# Designing a minibinder for molybdopterin converting factor subunit 1

A tyrosine on a loop marks the site on this archaeal target, molybdopterin converting factor subunit 1, alongside hydrophobic strand residues and several arginines. Every structure here is predicted, and every outcome is computed from those structures rather than measured.

Target sequence: MRVQVKLFASYREVVGVRQLAWTLRDGETLGALVDAVVDAYPRLRGHRDTMFLAVNRAYAQPDVVLRDGDEVALLPPVSGGFE

Starting binder, 94 residues: HLSPAERRALRAFLARQARALKRMAQGAFGQATARASGEVYAKLLGLFKKSLAGDDEAFRELIREARKHLPPDKVDFFGATLEVYMNLKKRIRQ

The binder starts with two helices at the interface. Helix 1 meets the target's Phe52, Tyr59, Val78 and Phe82, while helix 4 stretches from the target's Arg12 and Arg18 across Phe8 to Arg57 and Tyr59. Each trial mutates the template, meaning the best binder so far, and is compared with it. Only beneficial trials are carried forward.

## 1. What does glutamate in place of Gln17 do?

The mutation is predicted to be deleterious. Gln17, on binder helix 1, hydrogen-bonds to the target's Tyr59. Glutamate loses that bond and only grazes the target's Phe52 and Val78. A new salt bridge from binder Asp76 to target Arg18 apparently cannot compensate.

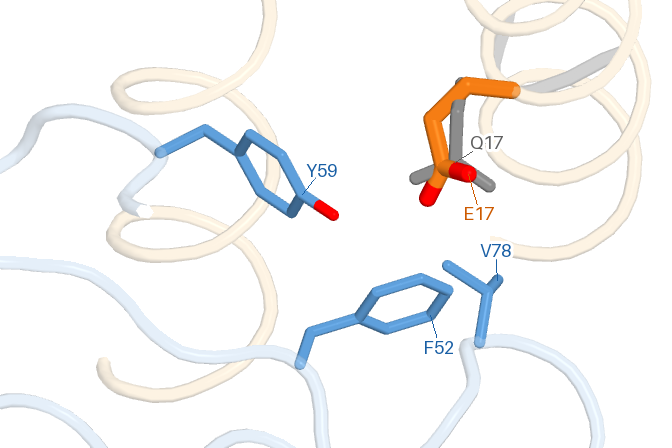
Glutamate (orange) in place of Gln17 (gray), with target Phe52, Tyr59 and Val78 (blue). Only one of the repeated predictions is pictured each time, with dashes for its possible hydrogen bonds; the text counts only contacts that most of the models share.

## 2. How do arginine in place of Phe13, glutamate in place of Gln17 and glutamine in place of Met24 fare?

Together they are predicted to be beneficial, and all three enter the template. The binder shifts, and Arg13 gives up phenylalanine's packing against target Phe52 and Tyr59. Binder Glu17 and Leu21 now lie against Tyr59, with Glu17 hydrogen-bonding to it.

Where Met24 touched target Val78 and Phe82, Gln24 contacts Phe52, Pro77 and Val78 and hydrogen-bonds to the Val78 backbone. That may anchor helix 1, but no single mutation can take the credit.

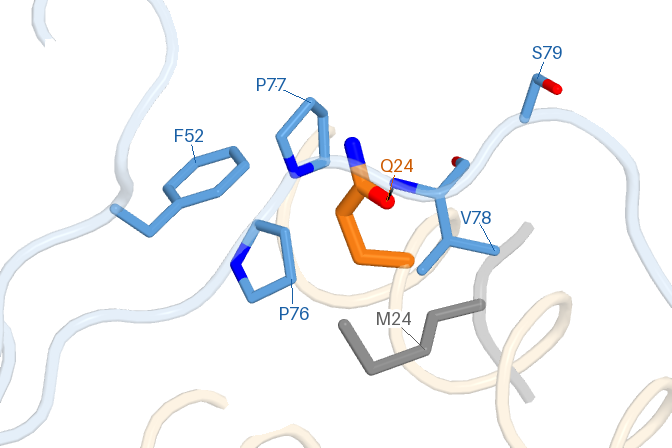
Glutamine in place of Met24 near target Phe52, Pro77 and Val78, with the old binder laid onto the new pose.

## 3. What follows from methionine in place of Glu17?

This is predicted to be deleterious. Methionine cannot keep glutamate's hydrogen bond to target Tyr59 and settles against Phe52. The pose shifts: binder Leu10 and Arg13 reach Tyr59, but Leu21 leaves it, and Gln24 loses target Phe52 and Pro77.

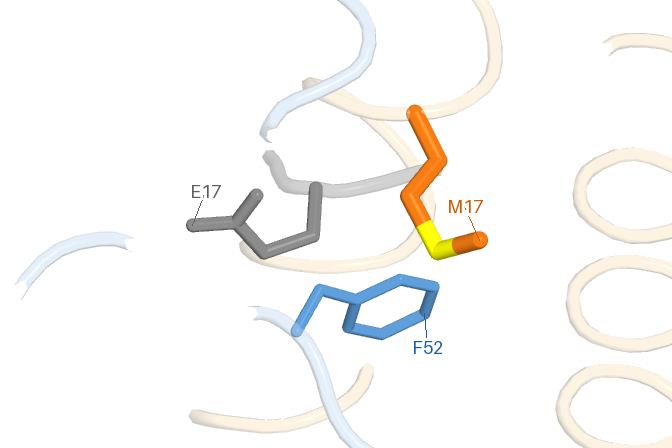
Methionine in place of Glu17 beside target Phe52, with the old binder laid onto the new pose.

## 4. What about aspartate in place of Glu17?

The change is predicted to be neutral. The shorter acid still rests against target Tyr59 without hydrogen-bonding to it, suggesting that the bond is dispensable in this pose.

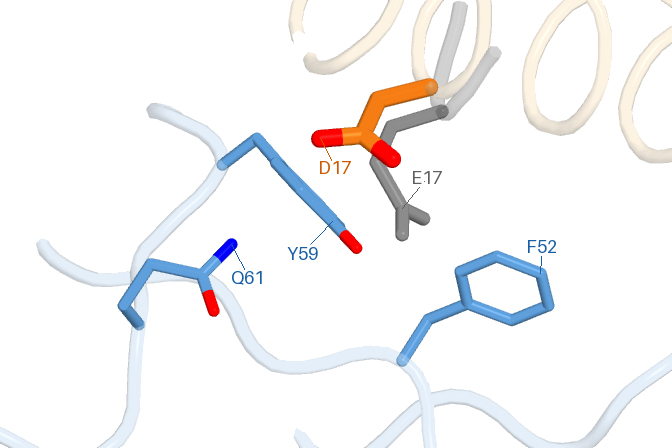
Aspartate in place of Glu17, with target Phe52, Tyr59 and Gln61.

## 5. What comes of aspartate in place of Gln26, histidine in place of Asp76 and leucine in place of Glu83?

The combination is predicted to be strongly deleterious, and no reliable pose emerges. On binder helix 4, Asp76 pairs with target Arg12 and Arg18, and Glu83 with target Arg57, whereas binder Gln26 has no stable contact. Removing both acids is the likely cause, though the effects cannot be separated.

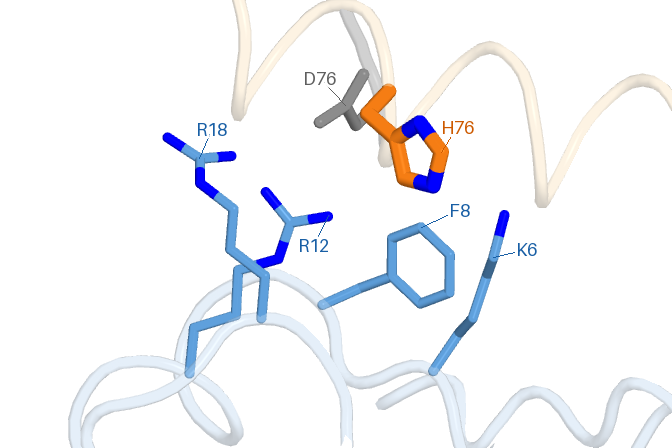
Histidine in place of Asp76, laid onto the template's pose, with target Phe8, Arg12 and Arg18.

## 6. How does leucine in place of Ala80 fare?

Leucine is predicted to be deleterious. It keeps alanine's contact with target Phe8 and adds Arg57, but binder Asp76 stops packing against target Arg12. The extra bulk may disturb how helix 4 sits.

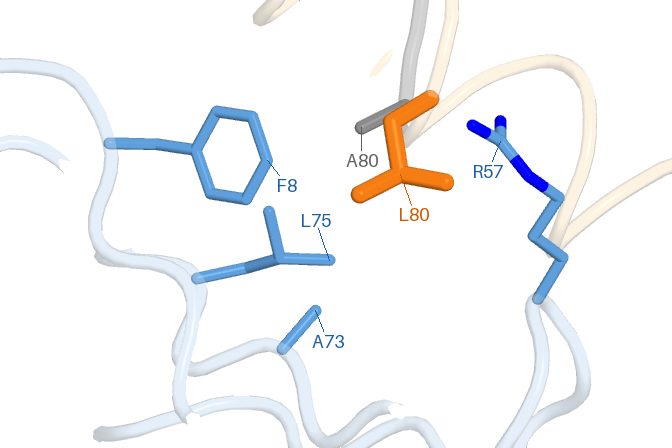
Leucine in place of Ala80, with target Phe8, Arg57, Ala73 and Leu75.

## 7. What happens with serine in place of Glu17, histidine in place of Phe48 and asparagine in place of Asp76?

This set is predicted to be strongly deleterious. Ser17 preserves the contacts with target Tyr59, and position 48, on binder helix 2, stays off the interface. Uncharged Asn76 loses the salt bridges to target Arg12 and Arg18 and only brushes Phe8. That is a plausible cause, although His48 could also affect the binder's fold.

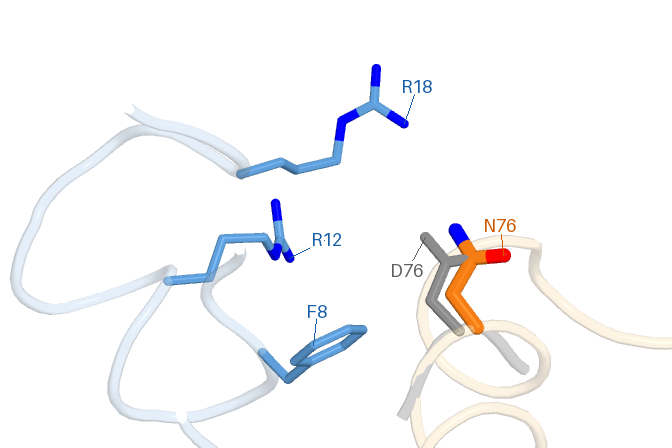
Asparagine in place of Asp76, with target Phe8, Arg12 and Arg18.

## 8. What does aspartate in place of the binder's Glu83 do?

It is predicted to be beneficial and joins the template. Aspartate retains the salt bridge to target Arg57 without glutamate's packing, while binder Glu17 loses its hydrogen bond to target Tyr59. A shorter acid may pair more comfortably, but the contacts alone do not explain the gain.

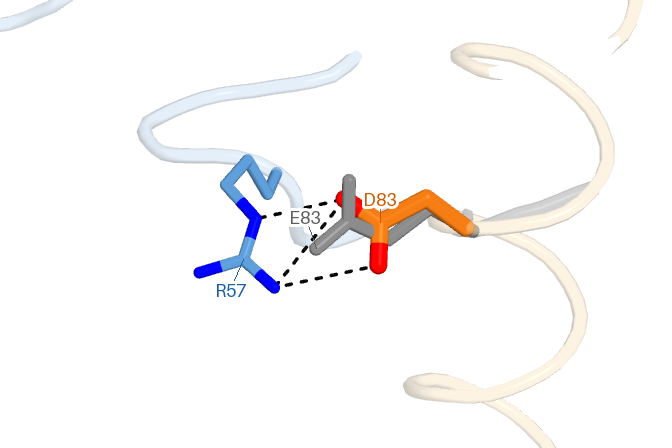
Aspartate in place of binder Glu83, beside target Arg57.

## 9. What about tyrosine in place of Phe77, glutamate in place of Asp83 and methionine in place of Ile92?

These helix 4 mutations are predicted to be deleterious together. Tyr77 keeps phenylalanine's contacts with target Phe8, Ala9, Leu75, Pro76 and Val78, adding a hydrogen bond to the Pro76 backbone. Binder position 92 stays off the interface. Binder Glu83 touches target Arg57 without the salt bridge, which may account for the decline.

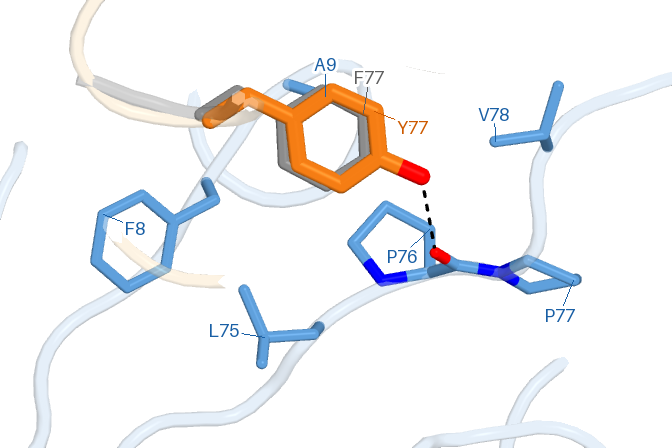
Tyrosine in place of Phe77, among target Phe8, Ala9, Leu75, Pro76 and Val78.

## 10. What follows from glutamate in place of Ala80?

The mutation is predicted to be deleterious. Glutamate keeps target Phe8, reaches Ala73 and Leu75, and forms a salt bridge with Lys6. However, binder Gln24 loses its hydrogen bond to the target's Val78 backbone. As with leucine, a larger residue here seems to cost contacts elsewhere.

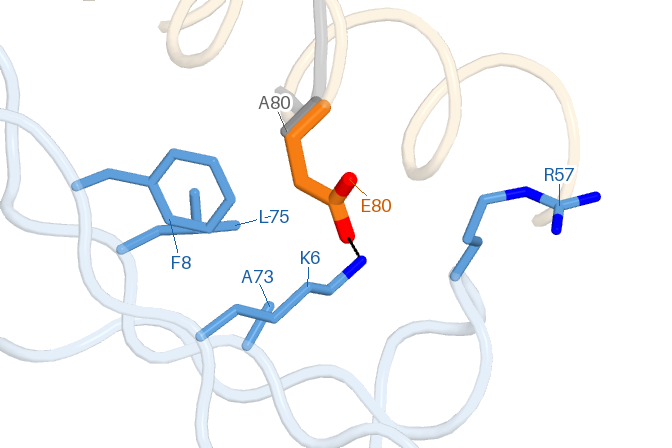
Glutamate in place of Ala80, with target Lys6, Phe8, Ala73 and Leu75.

## 11. How does methionine in place of Asp83 fare?

Methionine is predicted to be strongly deleterious, leaving the binder without a dependable pose. It has no charge to pair with target Arg57, so this lone mutation points to the importance of aspartate's salt bridge.

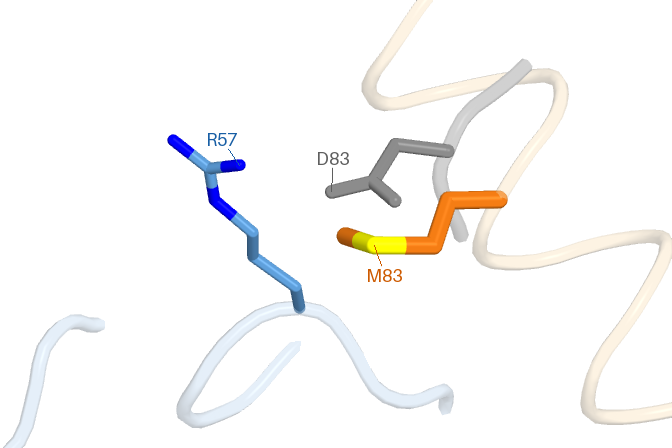
Methionine in place of Asp83, with target Arg57.

## 12. What comes of glutamate in place of Gly30, valine in place of Thr33 and glutamate in place of Asp83?

The trio is predicted to be deleterious. Binder positions 30 and 33 make no lasting target contact before or after. Binder Glu83 keeps the salt bridge and adds packing against target Arg57. The result fits a preference for the shorter acid without isolating it.

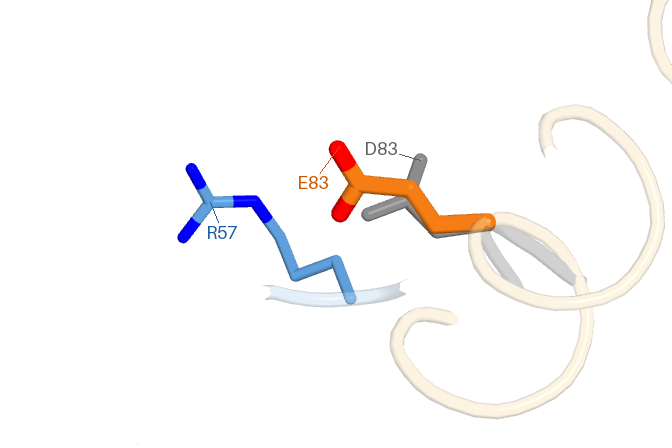
Glutamate in place of Asp83, beside target Arg57.

## 13. What does histidine in place of Leu88 do?

Histidine is predicted to be beneficial and becomes part of the template. Leucine, on helix 4, lies against target Tyr59, whereas histidine hardly reaches it. The contacts leave this improvement unexplained.

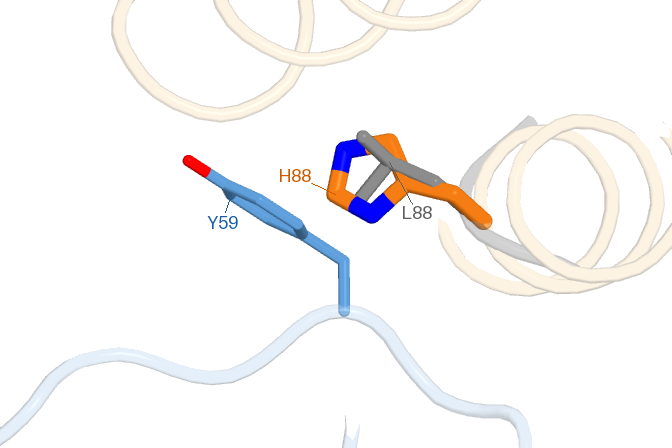
Histidine in place of Leu88, near target Tyr59.

## 14. What happens with asparagine in place of Asp83?

This mutation is predicted to be deleterious. Asparagine loses the salt bridge to target Arg57, and binder Val84 loses target Ala54. Since the amide is about the size of aspartate, charge is probably what matters.

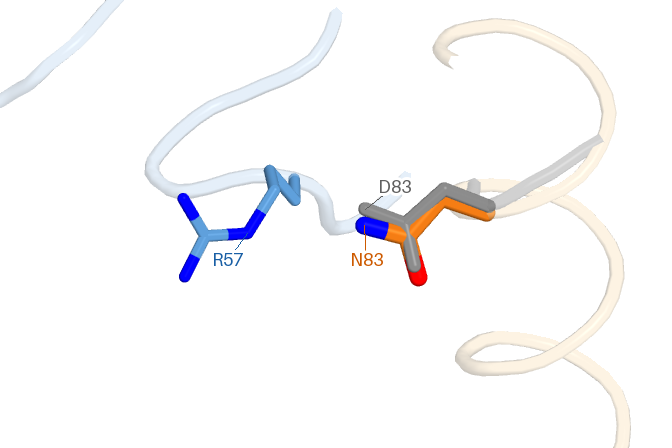
Asparagine in place of Asp83, with target Arg57.

## 15. What about alanine in place of Val84?

Trimming this side chain is predicted to be deleterious. Valine nestles against target Ala54, Arg57 and Tyr59, while alanine merely skims Arg57. The patch is probably left underfilled, even though binder Asp83 gains packing against that arginine.

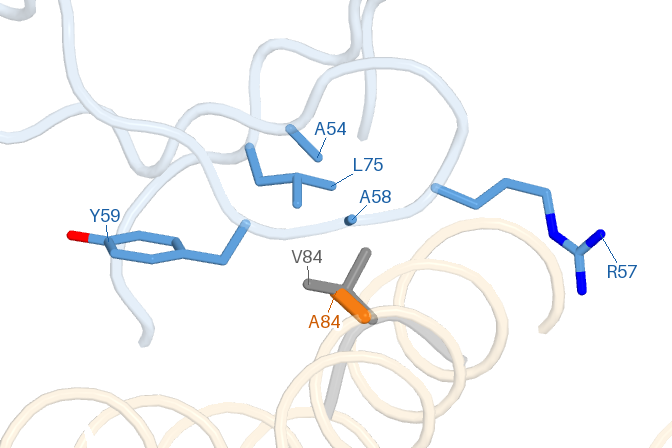
Alanine in place of Val84, with target Ala54, Arg57 and Tyr59.

## 16. How does aspartate in place of Glu17 fare on the current template?

Again it is predicted to be neutral. Glu17 now hydrogen-bonds to target Gln61. Aspartate drops that bond but stays against target Tyr59, so this bond also seems to contribute little.

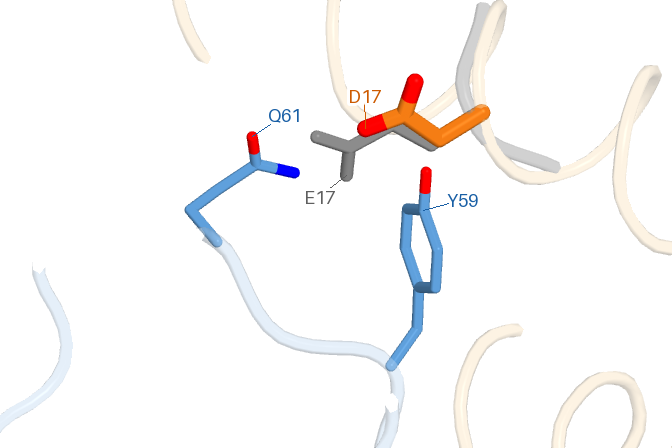
Aspartate in place of Glu17, with target Tyr59 and Gln61.

## 17. What follows from valine in place of Leu21?

Valine is predicted to be deleterious. Both side chains touch target Phe52 and Tyr59, so the contacts offer no clear reason. Shorter and less suited to helices, valine may cover those rings less well or weaken helix 1.

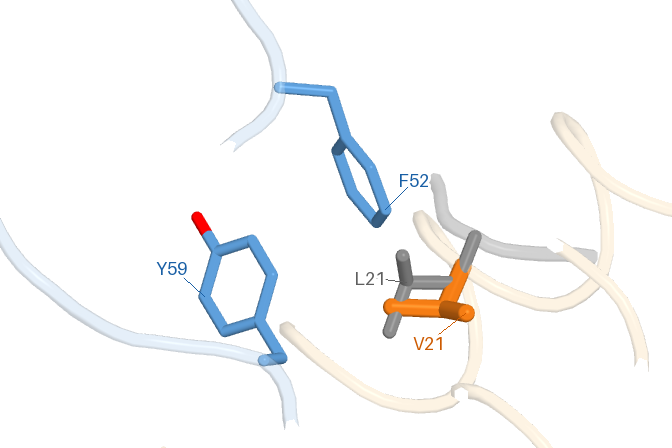
Valine in place of Leu21, with target Phe52 and Tyr59.

## 18. What happens with alanine in place of Glu17, histidine in place of Tyr41 and alanine in place of Arg91?

The net effect is predicted to be neutral. Ala17 still touches target Tyr59 but cannot bond to Gln61. Binder position 41 loses a faint contact with the target's Glu83, and position 91 loses similarly faint ones with target Ala58 and Tyr59. None appears essential.

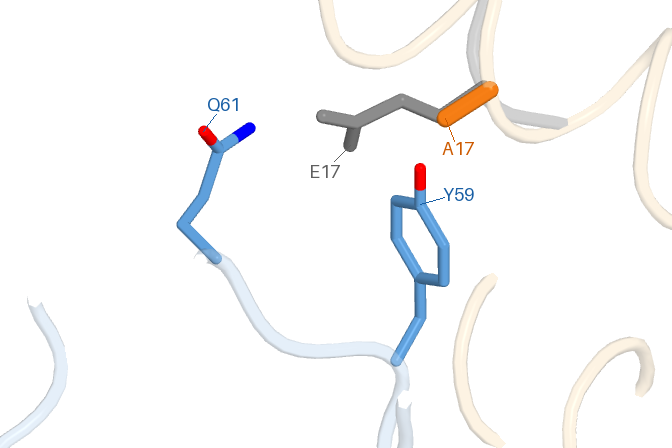
Alanine in place of Glu17, with target Tyr59 and Gln61.

## 19. What does glutamate in place of Asn87 do?

It is predicted to be deleterious. Asparagine hydrogen-bonds to the backbone of target Arg57, while glutamate leans on Ala58 instead, and binder Val84 loses target Ala54. The loop may need a hydrogen-bond donor, which an amide supplies and a carboxylate cannot.

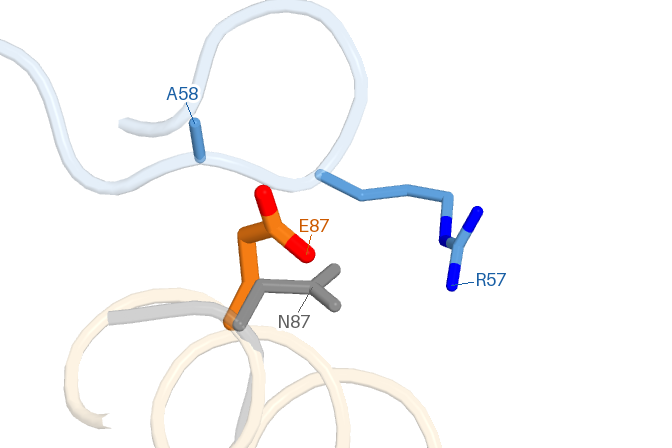
Glutamate in place of Asn87, with target Arg57 and Ala58.

## What this target wants from a binder

The best design overall comes from trial 13: HLSPAERRALRARLAREARALKRQAQGAFGQATARASGEVYAKLLGLFKKSLAGDDEAFRELIREARKHLPPDKVDFFGATLDVYMNHKKRIRQ

It carries Arg13, Glu17, Gln24, Asp83 and His88, and is predicted to bind far better than the start, with a confidently modelled interface.

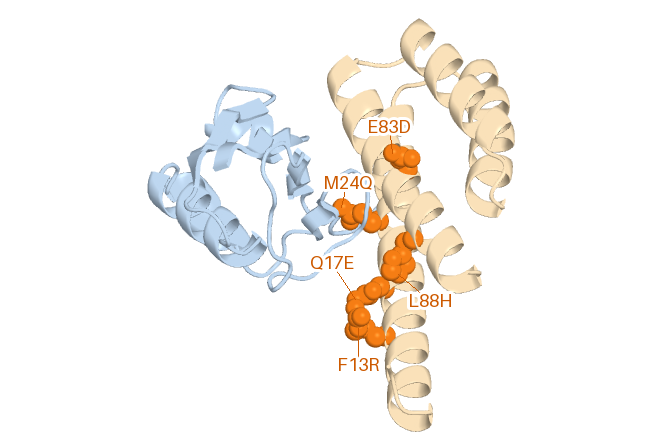
The final complex, with the target pale blue, the binder pale orange and the mutated side chains as orange spheres.

On binder helix 4, the predictions favor acids facing the target's arginines: Asp83 for Arg57, and Asp73 and Asp76 for the Arg12 and Arg18 patch. The evidence is firmest at 83, since Asp76 changes only alongside other residues and Asp73 is untested. They also favor a small Ala80, a space-filling Val84 and an amide at 87. The binder's Phe77 covers the hydrophobic patch around target Phe8, and histidine is preferred to leucine at 88.

On binder helix 1, the predictions favor Leu21 against target Phe52 and Tyr59 and, as part of a joint change, Gln24 bonding to the target's backbone at Pro76 and Val78. In that pose, position 17 tolerates either acid and apparently alanine, but not methionine.

The models argue against removing the helix 4 acids at 76 and 83, enlarging Ala80, or shrinking Leu21 or Val84. Extra contacts alone do not ensure a better predicted binder, especially when they displace existing ones.